# Mutating a minibinder against a Spirochaetaceae VapC toxin

The target was a type II toxin-antitoxin system VapC family toxin from a Spirochaetaceae bacterium.

Target sequence: MRLLFDTHCFLWWIAEPERLPSAVIEALRSTRSELYLSAASAWEVRIKTQLGRLKLSEPWERVVTREVSQNGLRLLPITVMHTDHLIMLEPLHRDPFDRLLMAQSKAEKMHLVSGDSWIHEYAGIDILWK

Starting minibinder: NEEEDEEDREELAAMIDHGEAALRAAPPEEQAELARILFNLIGNFIQEANFGGQPDLIRRVLALADQAEGVSPELVAAVRERLNQ

The two are predicted to dock like this:
């Protein structure tokens, strides 16, 4: 499965994996899974850290570099196609980064790893949570 | 509520600041595409959140559209309408 992290699920996976459901942990550990982290999450982390709304236990760049080099994490850039899909999303959830992640997961035919109840309300988004 | 509006305003301002800095740092040949990405993302956020009247921030977002290629005229019009709030 091609799995796209929502931002908080990535942070939990790195630092507090016990907060993830066991089925999610099994999928993330599977050698058949391809794990993706969006540039949208990097942007969200930078902004929310700047605003004092997010605290990291270690520098973001160090975490990402380690995960790419040692654990096969793949980085997903933001493309025009992704933001074109974003414009077409229903106005149910207003968080801009979550909306972009949903748009990316749909455009790239990935499963979005998310426990967010607002995200679960969307039709046509493939979600991995339980 | 007013606390969510303040948080959304702060987030909008930070997204615009970071987007403008990224655009200035990008190679000239990438700037029109990057401006489109930024306008689509930030413009969509503007439509989904209630900021109150933020005409200076809205004008900065519209300036991204002016630098972009292929932006949706409908999204530009929707963002411009926020100047009246």
């Amino acid at each position: 499965m091609r799995l796209l992290f929502d931002t908080h699920c990535f942070l939990w996976w790195i630092a507090e994996p016990e907060r993830l459901p066991s089925a999610v942990i099994e999928a993330l550990r599977s050698t058949r899974s391809e794990l993706y982290l969006s540039a949208a999450s990097a942007w969200e982390v930078r902004i929310k850290t700047q605003l004092g709304r997010l605290k990291l236990s270690e520098p973001w760049e160090r975490v990402v570099t380690r995960e790419v080099s040692q654990n096969g994490l793949r980085l997903l850039p933001i493309t025009v196609m992704h933001t074109d899909h974003l414009i077409m999303l229903e106005p149910l959830h207003r968080d801009p980064f979550d909306r972009l992640l949903m748009a990316q997961s749909k455009a790239e035919k990935m499963h979005l790893v998310s426990g967010d109840s607002w995200i679960h309300e969307y039709a046509g988004i493939d979600i991995l949570w339980k | 509520n007013e606390e969510e509006d303040e948080e959304d305003r702060e987030e909008l301002a930070a997204m615009i600041d970071h987007g403008e800095a990224a655009l200035r740092a990008a190679p000239p040949e990438e700037q029109a595409e990057l401006a489109r990405i930024l306008f689509n993302l930030i413009g969509n956020f503007i439509q989904e959140a209630n900021f109150g009247g933020q005409p200076d921030l809205i004008r900065r977002v519209l300036a991204l559209a002016d630098q972009a290629e292929g932006v949706s005229p409908e999204l530009v019009a929707a963002v411009r309408e926020r100047l009246n709030q």

All structures and changes in binding described here were predicted by computation, not measured.

## Trial 1: Gly19→Trp/Arg36→Asn

In the binder's first helix, Gly19 grazed target Trp43. In its second, Arg36 lay against target Val80 and formed a salt bridge with Asp84. The mutant underperformed badly in silico and was dropped. Trp19 gained contact with Trp43, but the short, neutral Asn36 lost the bridge, a plausible contributor to the decline.

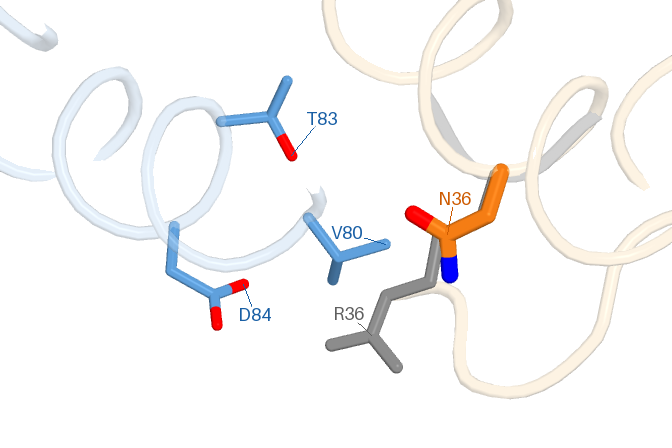
Arg36→Asn beside target Val80, Thr83 and Asp84, with the old side chain gray, the new one orange and target residues blue. Throughout, dashed lines are the polar contacts of just the one model drawn; the text goes by what most predictions agree on, which may be fewer bonds.

## Trial 2: Glu11→Met/Met15→Lys

Glu11 sat near the like-charged target Asp95, while Met15 nestled among target Trp43, Ile47, Pro96 and Phe97. This variant was expected to be a much weaker binder than the starting design. Met11 reached Ile47 and Phe97, but Lys15 only brushed the patch, whose nonpolar surface probably suited a charge poorly.

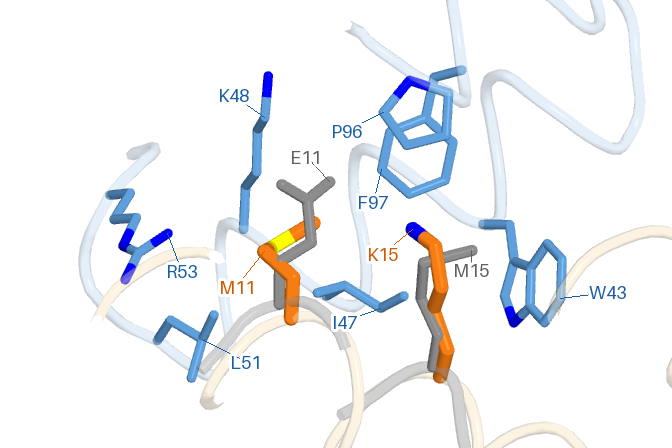
Glu11→Met/Met15→Lys with target Trp43, Ile47, Pro96 and Phe97.

## Trial 3: Asn40→Gln/Phe45→His

On the second helix, Asn40 hydrogen-bonded to target Thr83, and Phe45 rested on target Pro96. The pair outperformed the start in silico and became the working design. Gln40 bonded to both Thr83 and Asp84 and touched Ile87, while His45 kept the Pro96 contact. Glutamine's extra reach may have helped, though neither mutation was tested alone.

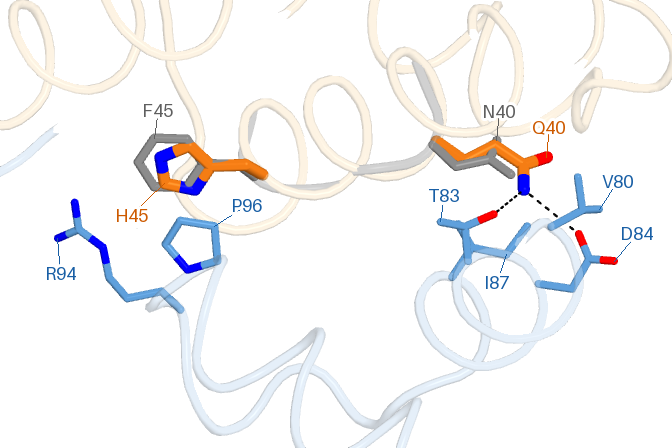
Asn40→Gln/Phe45→His with target Thr83, Asp84, Ile87 and Pro96.

## Trial 4: Glu7→Gln/Glu10→His

Both glutamates faced target Arg53, Glu7 making a backbone hydrogen bond and Glu10 a salt bridge. Glu10 also touched target Leu51. A weaker binder was expected, so the working design stayed. Gln7 preserved its contacts, but His10 hardly reached either residue, pointing to the lost charge pair as a likely cost.

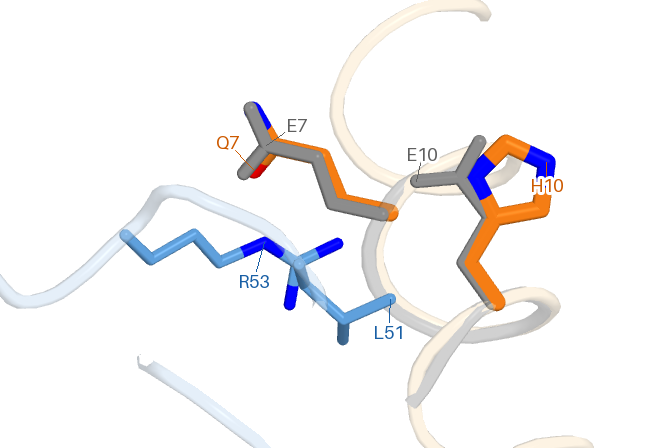
Glu7→Gln/Glu10→His beside target Leu51 and Arg53.

## Trial 5: Arg36→Ser/Glu48→Asp

Arg36 paired with target Asp84, while Glu48, further along the helix, paired with target Arg99 and touched Pro91. In silico, the variant underperformed the working design. Asp48 kept its bridge but lost Pro91. Ser36 made no lasting contact, and binder Gln40 also let go of Asp84, so leaving that acid unpartnered may have hurt.

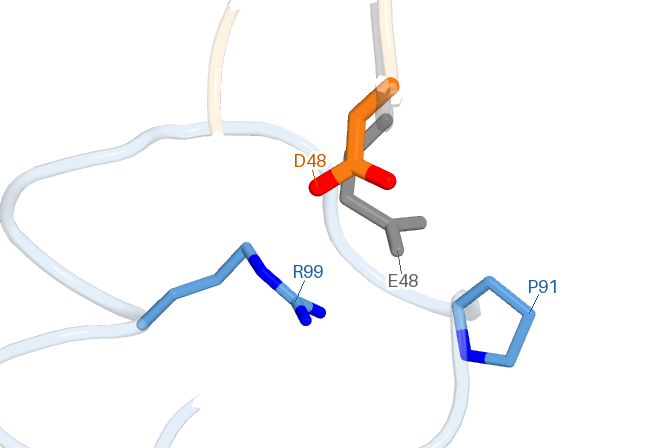
Glu48→Asp near target Pro91 and Arg99.

## Trial 6: Glu4→Arg/Asp8→Glu

Near the binder's N-terminus, Glu4 had no stable contact in the working design, and Asp8 formed a salt bridge with target Arg94. The mutant performed about equally in silico and was not adopted. Arg4 found no partner and Glu8 preserved the bridge, leaving the chemistry much as before.

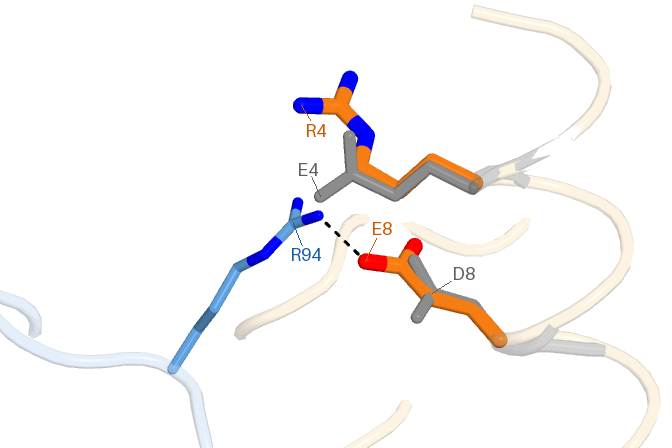
Glu4→Arg/Asp8→Glu near target Arg94.

## Trial 7: Glu7→Asp/Glu10→Trp

Glu7 contacted target Arg53, and Glu10 contacted both Arg53 and Leu51. This combination was expected to be a weaker binder and was set aside. Asp7 added a salt bridge to Arg53, but Trp10 merely skimmed Leu51. The new bridge apparently could not replace what Glu10 had provided.

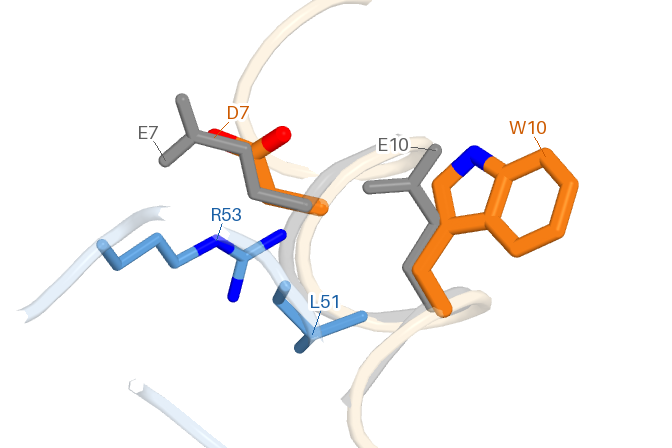
Glu7→Asp/Glu10→Trp beside target Leu51 and Arg53.

## Trial 8: Glu7→Gly/Ala49→Arg

Glu7 lay along target Arg53, while Ala49, in a binder loop, only grazed target Arg94. The working design outperformed this mutant in silico. Gly7 retained just the backbone hydrogen bond. Arg49 bonded to the backbone of Arg94 but brought two positive charges together. That repulsion, or glycine's poor helix propensity, could have been responsible.

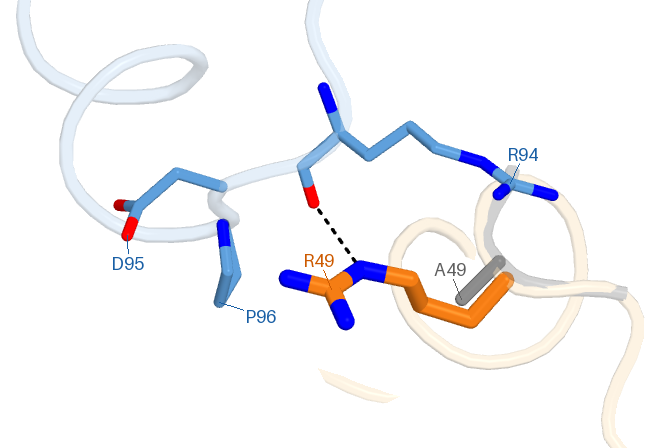
Ala49→Arg beside target Arg94, Asp95 and Pro96.

## Trial 9: Glu10→Trp/His18→Tyr

Glu10 bridged to target Arg53, and His18 touched target Trp43, Arg46 and Ile47 while hydrogen-bonding to Gln50. The variant underperformed by a wide margin in silico. Trp10 again lost the bridge, and Tyr18 gave up Ile47 and Gln50. The steeper fall than in trial 7 hinted that histidine's smaller polar ring mattered, although position 7 also differed.

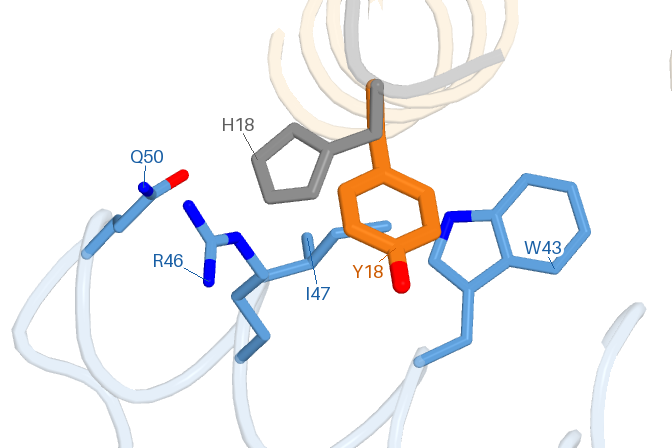
His18→Tyr among target Trp43, Arg46, Ile47 and Gln50.

## Trial 10: Ile42→Arg/Asn44→Lys

On the second helix, Ile42 touched target Trp43, while Asn44 met target Leu86 and Ile87 and hydrogen-bonded to Arg99. The result was expected to be a far weaker binder. Arg42 largely withdrew from Trp43, and Lys44, despite bonding to the Ile87 backbone, placed a positive charge beside Arg99. Lost nonpolar contact and repulsion may both have contributed.

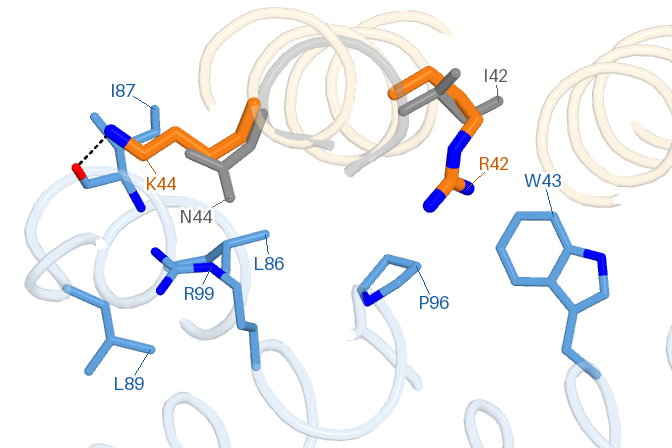
Ile42→Arg/Asn44→Lys with target Trp43, Leu86, Ile87 and Arg99.

## Trial 11: Ala14→Leu/Glu48→Asp

Ala14 sat against target Ile47, and Glu48 against target Pro91 and Arg99. In silico this pair roughly matched the working design, which was retained. Leu14 added contact with Leu51, and Asp48 again kept only the Arg99 bridge. Unless the effects canceled, Asp48 was tolerated, making Ser36 the likelier liability in trial 5.

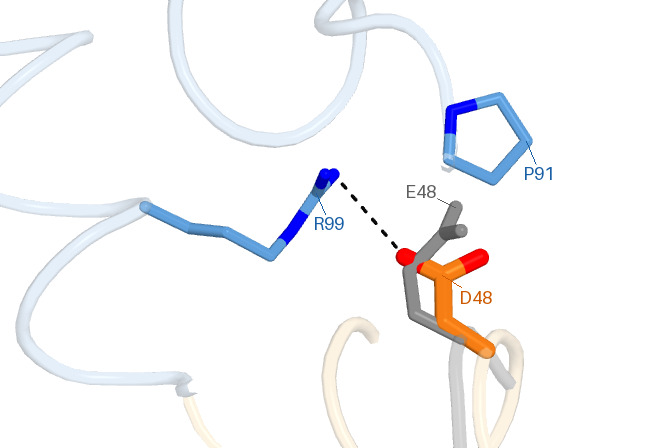
Glu48→Asp with target Pro91 and Arg99.

## Trial 12: Gln40→Arg/Asn44→Asp

Gln40 hydrogen-bonded to target Thr83 and Asp84, and Asn44 to target Arg99. The mutant underperformed in silico and was discarded. Arg40 formed a salt bridge with Asp84, and Asp44 one with Arg99, but both lost Ile87, and binder Arg36 lost its own bridge. The two arginines may have competed for one acid.

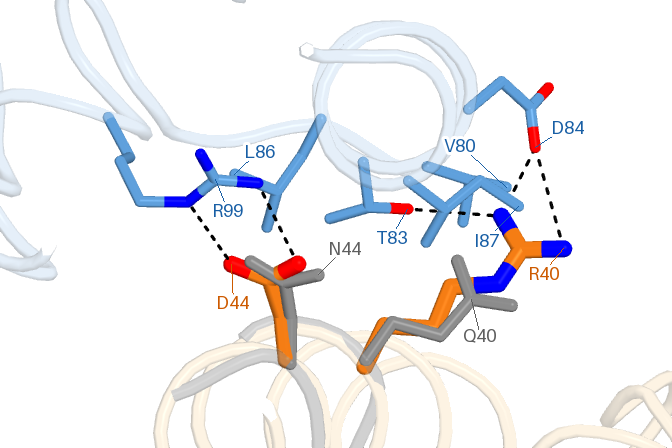
Gln40→Arg/Asn44→Asp with target Thr83, Asp84, Ile87 and Arg99.

## Trial 13: Leu41→Phe/Leu75→Tyr

Leu41 occupied a hydrophobic patch formed by target Trp43, Leu86 and Leu100, while Leu75, on the fourth helix, scarcely reached target Ile87. Expected to be a stronger binder, this variant became the working design. Phe41 added Pro96 and Phe97 to its contacts, and Tyr75 settled against Ile87, though binder Asp8 lost its Arg94 bridge. Fuller nonpolar coverage probably helped, but the credit could not be divided.

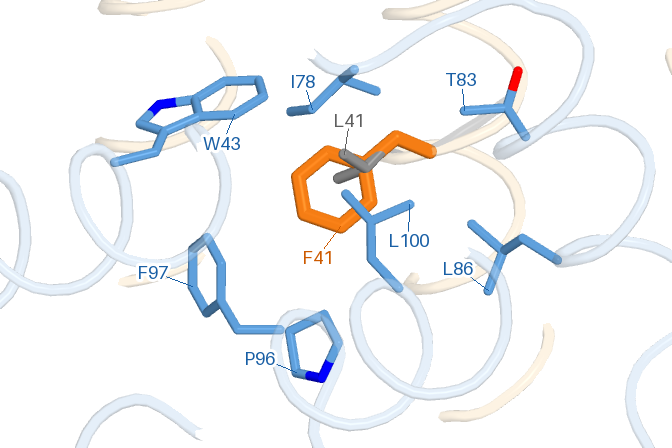
Leu41→Phe among target Trp43, Leu86, Pro96, Phe97 and Leu100.

## Trial 14: Gln40→Ile/Phe41→Tyr

Gln40 bonded to target Thr83 and Asp84, and Phe41 filled the neighboring hydrophobic patch. The pair underperformed the new working design in silico. Ile40 could not make those bonds, and binder Arg36 lost its bridge. Tyr41 bonded to the target's Pro96 backbone but lost Leu86 and Phe97. Each site plausibly received the wrong polarity.

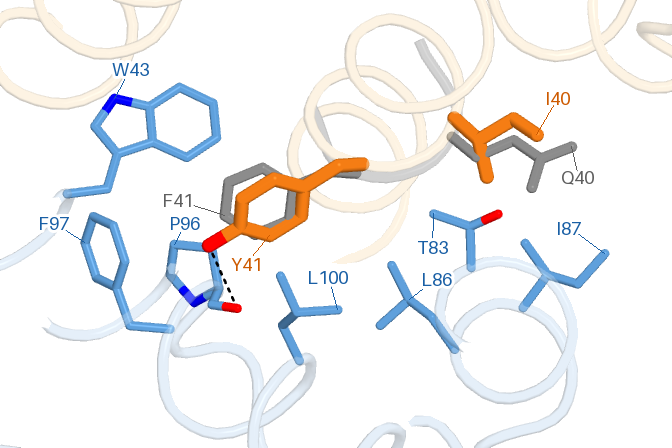
Gln40→Ile/Phe41→Tyr with target Thr83, Leu86, Pro96 and Phe97.

## Trial 15: Glu6→Ile/Glu48→Met

Glu6, on the first helix, made no persistent contact, while Glu48 formed its salt bridge with target Arg99. Expected binding was essentially unchanged, and the working design stayed. Ile6 remained uninvolved. Met48 lay against Pro91, Arg94 and Arg99 and made a backbone hydrogen bond with Arg94, perhaps offsetting the missing bridge.

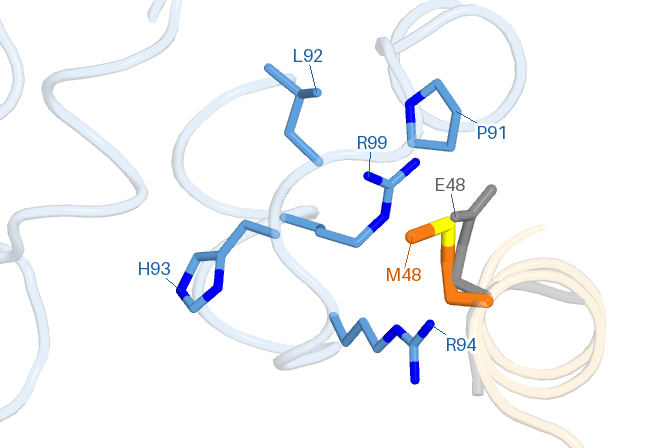
Glu48→Met beside target Pro91, Arg94 and Arg99.

## Trial 16: Glu7→Tyr/Gln40→Lys

Glu7 made its backbone hydrogen bond with target Arg53, and Gln40 bonded to target Thr83 and Asp84. These mutations were expected to give a weaker binder and were not kept. Tyr7 still touched Arg53 but lost the bond. Lys40 paired with Asp84 while binder Arg36 lost that partner, again suggesting competition.

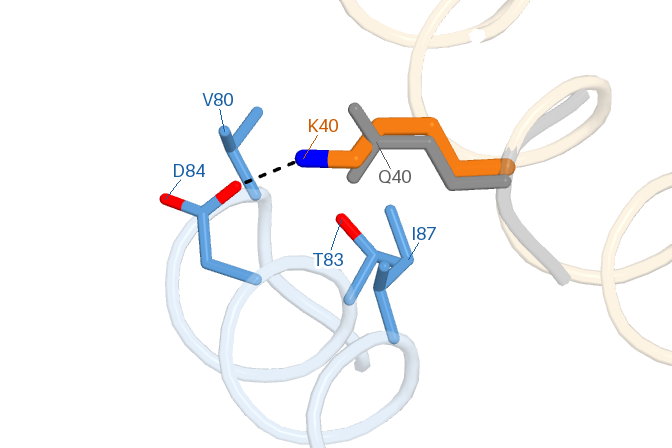
Gln40→Lys near target Thr83, Asp84 and Ile87.

## The final design

The best design came from trial 13 and carried Asn40→Gln/Leu41→Phe/Phe45→His/Leu75→Tyr. It far outperformed the start in silico, with a confidently predicted interface.

Final sequence: NEEEDEEDREELAAMIDHGEAALRAAPPEEQAELARILFQFIGNHIQEANFGGQPDLIRRVLALADQAEGVSPEYVAAVRERLNQ

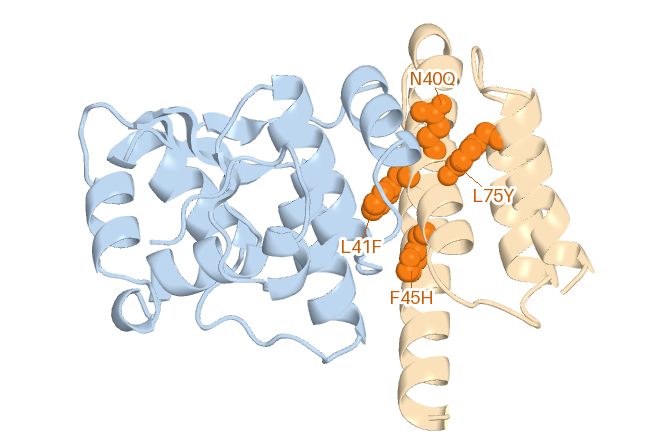
The final complex, with the target pale blue, the binder pale orange and the side chains that differ from the start as orange spheres.

## What this target wants

Because mutations came in pairs, individual preferences remained inferences. The predictions favored nonpolar side chains over the target's Trp43, Pro96 and Phe97 surface, notably binder Met15 and Phe41, with Ile42 nearby and Tyr75 against target Ile87.

Around that core, they favored binder Glu10 for target Arg53, His18 for Gln50, Asn44 for Arg99, and Arg36 with a neutral, polar Gln40 for Asp84 and Thr83. Binder position 48 appeared to accept Glu, Asp or Met, and positions 4 and 6 seemed unimportant.

The predictions disfavored designs with charges at binder positions 15 or 42, or with positive side chains beside target Arg94 or Arg99. Every variant that replaced Glu10 or broke the bridge from Arg36 to target Asp84 underperformed in silico, even when it gained a salt bridge elsewhere.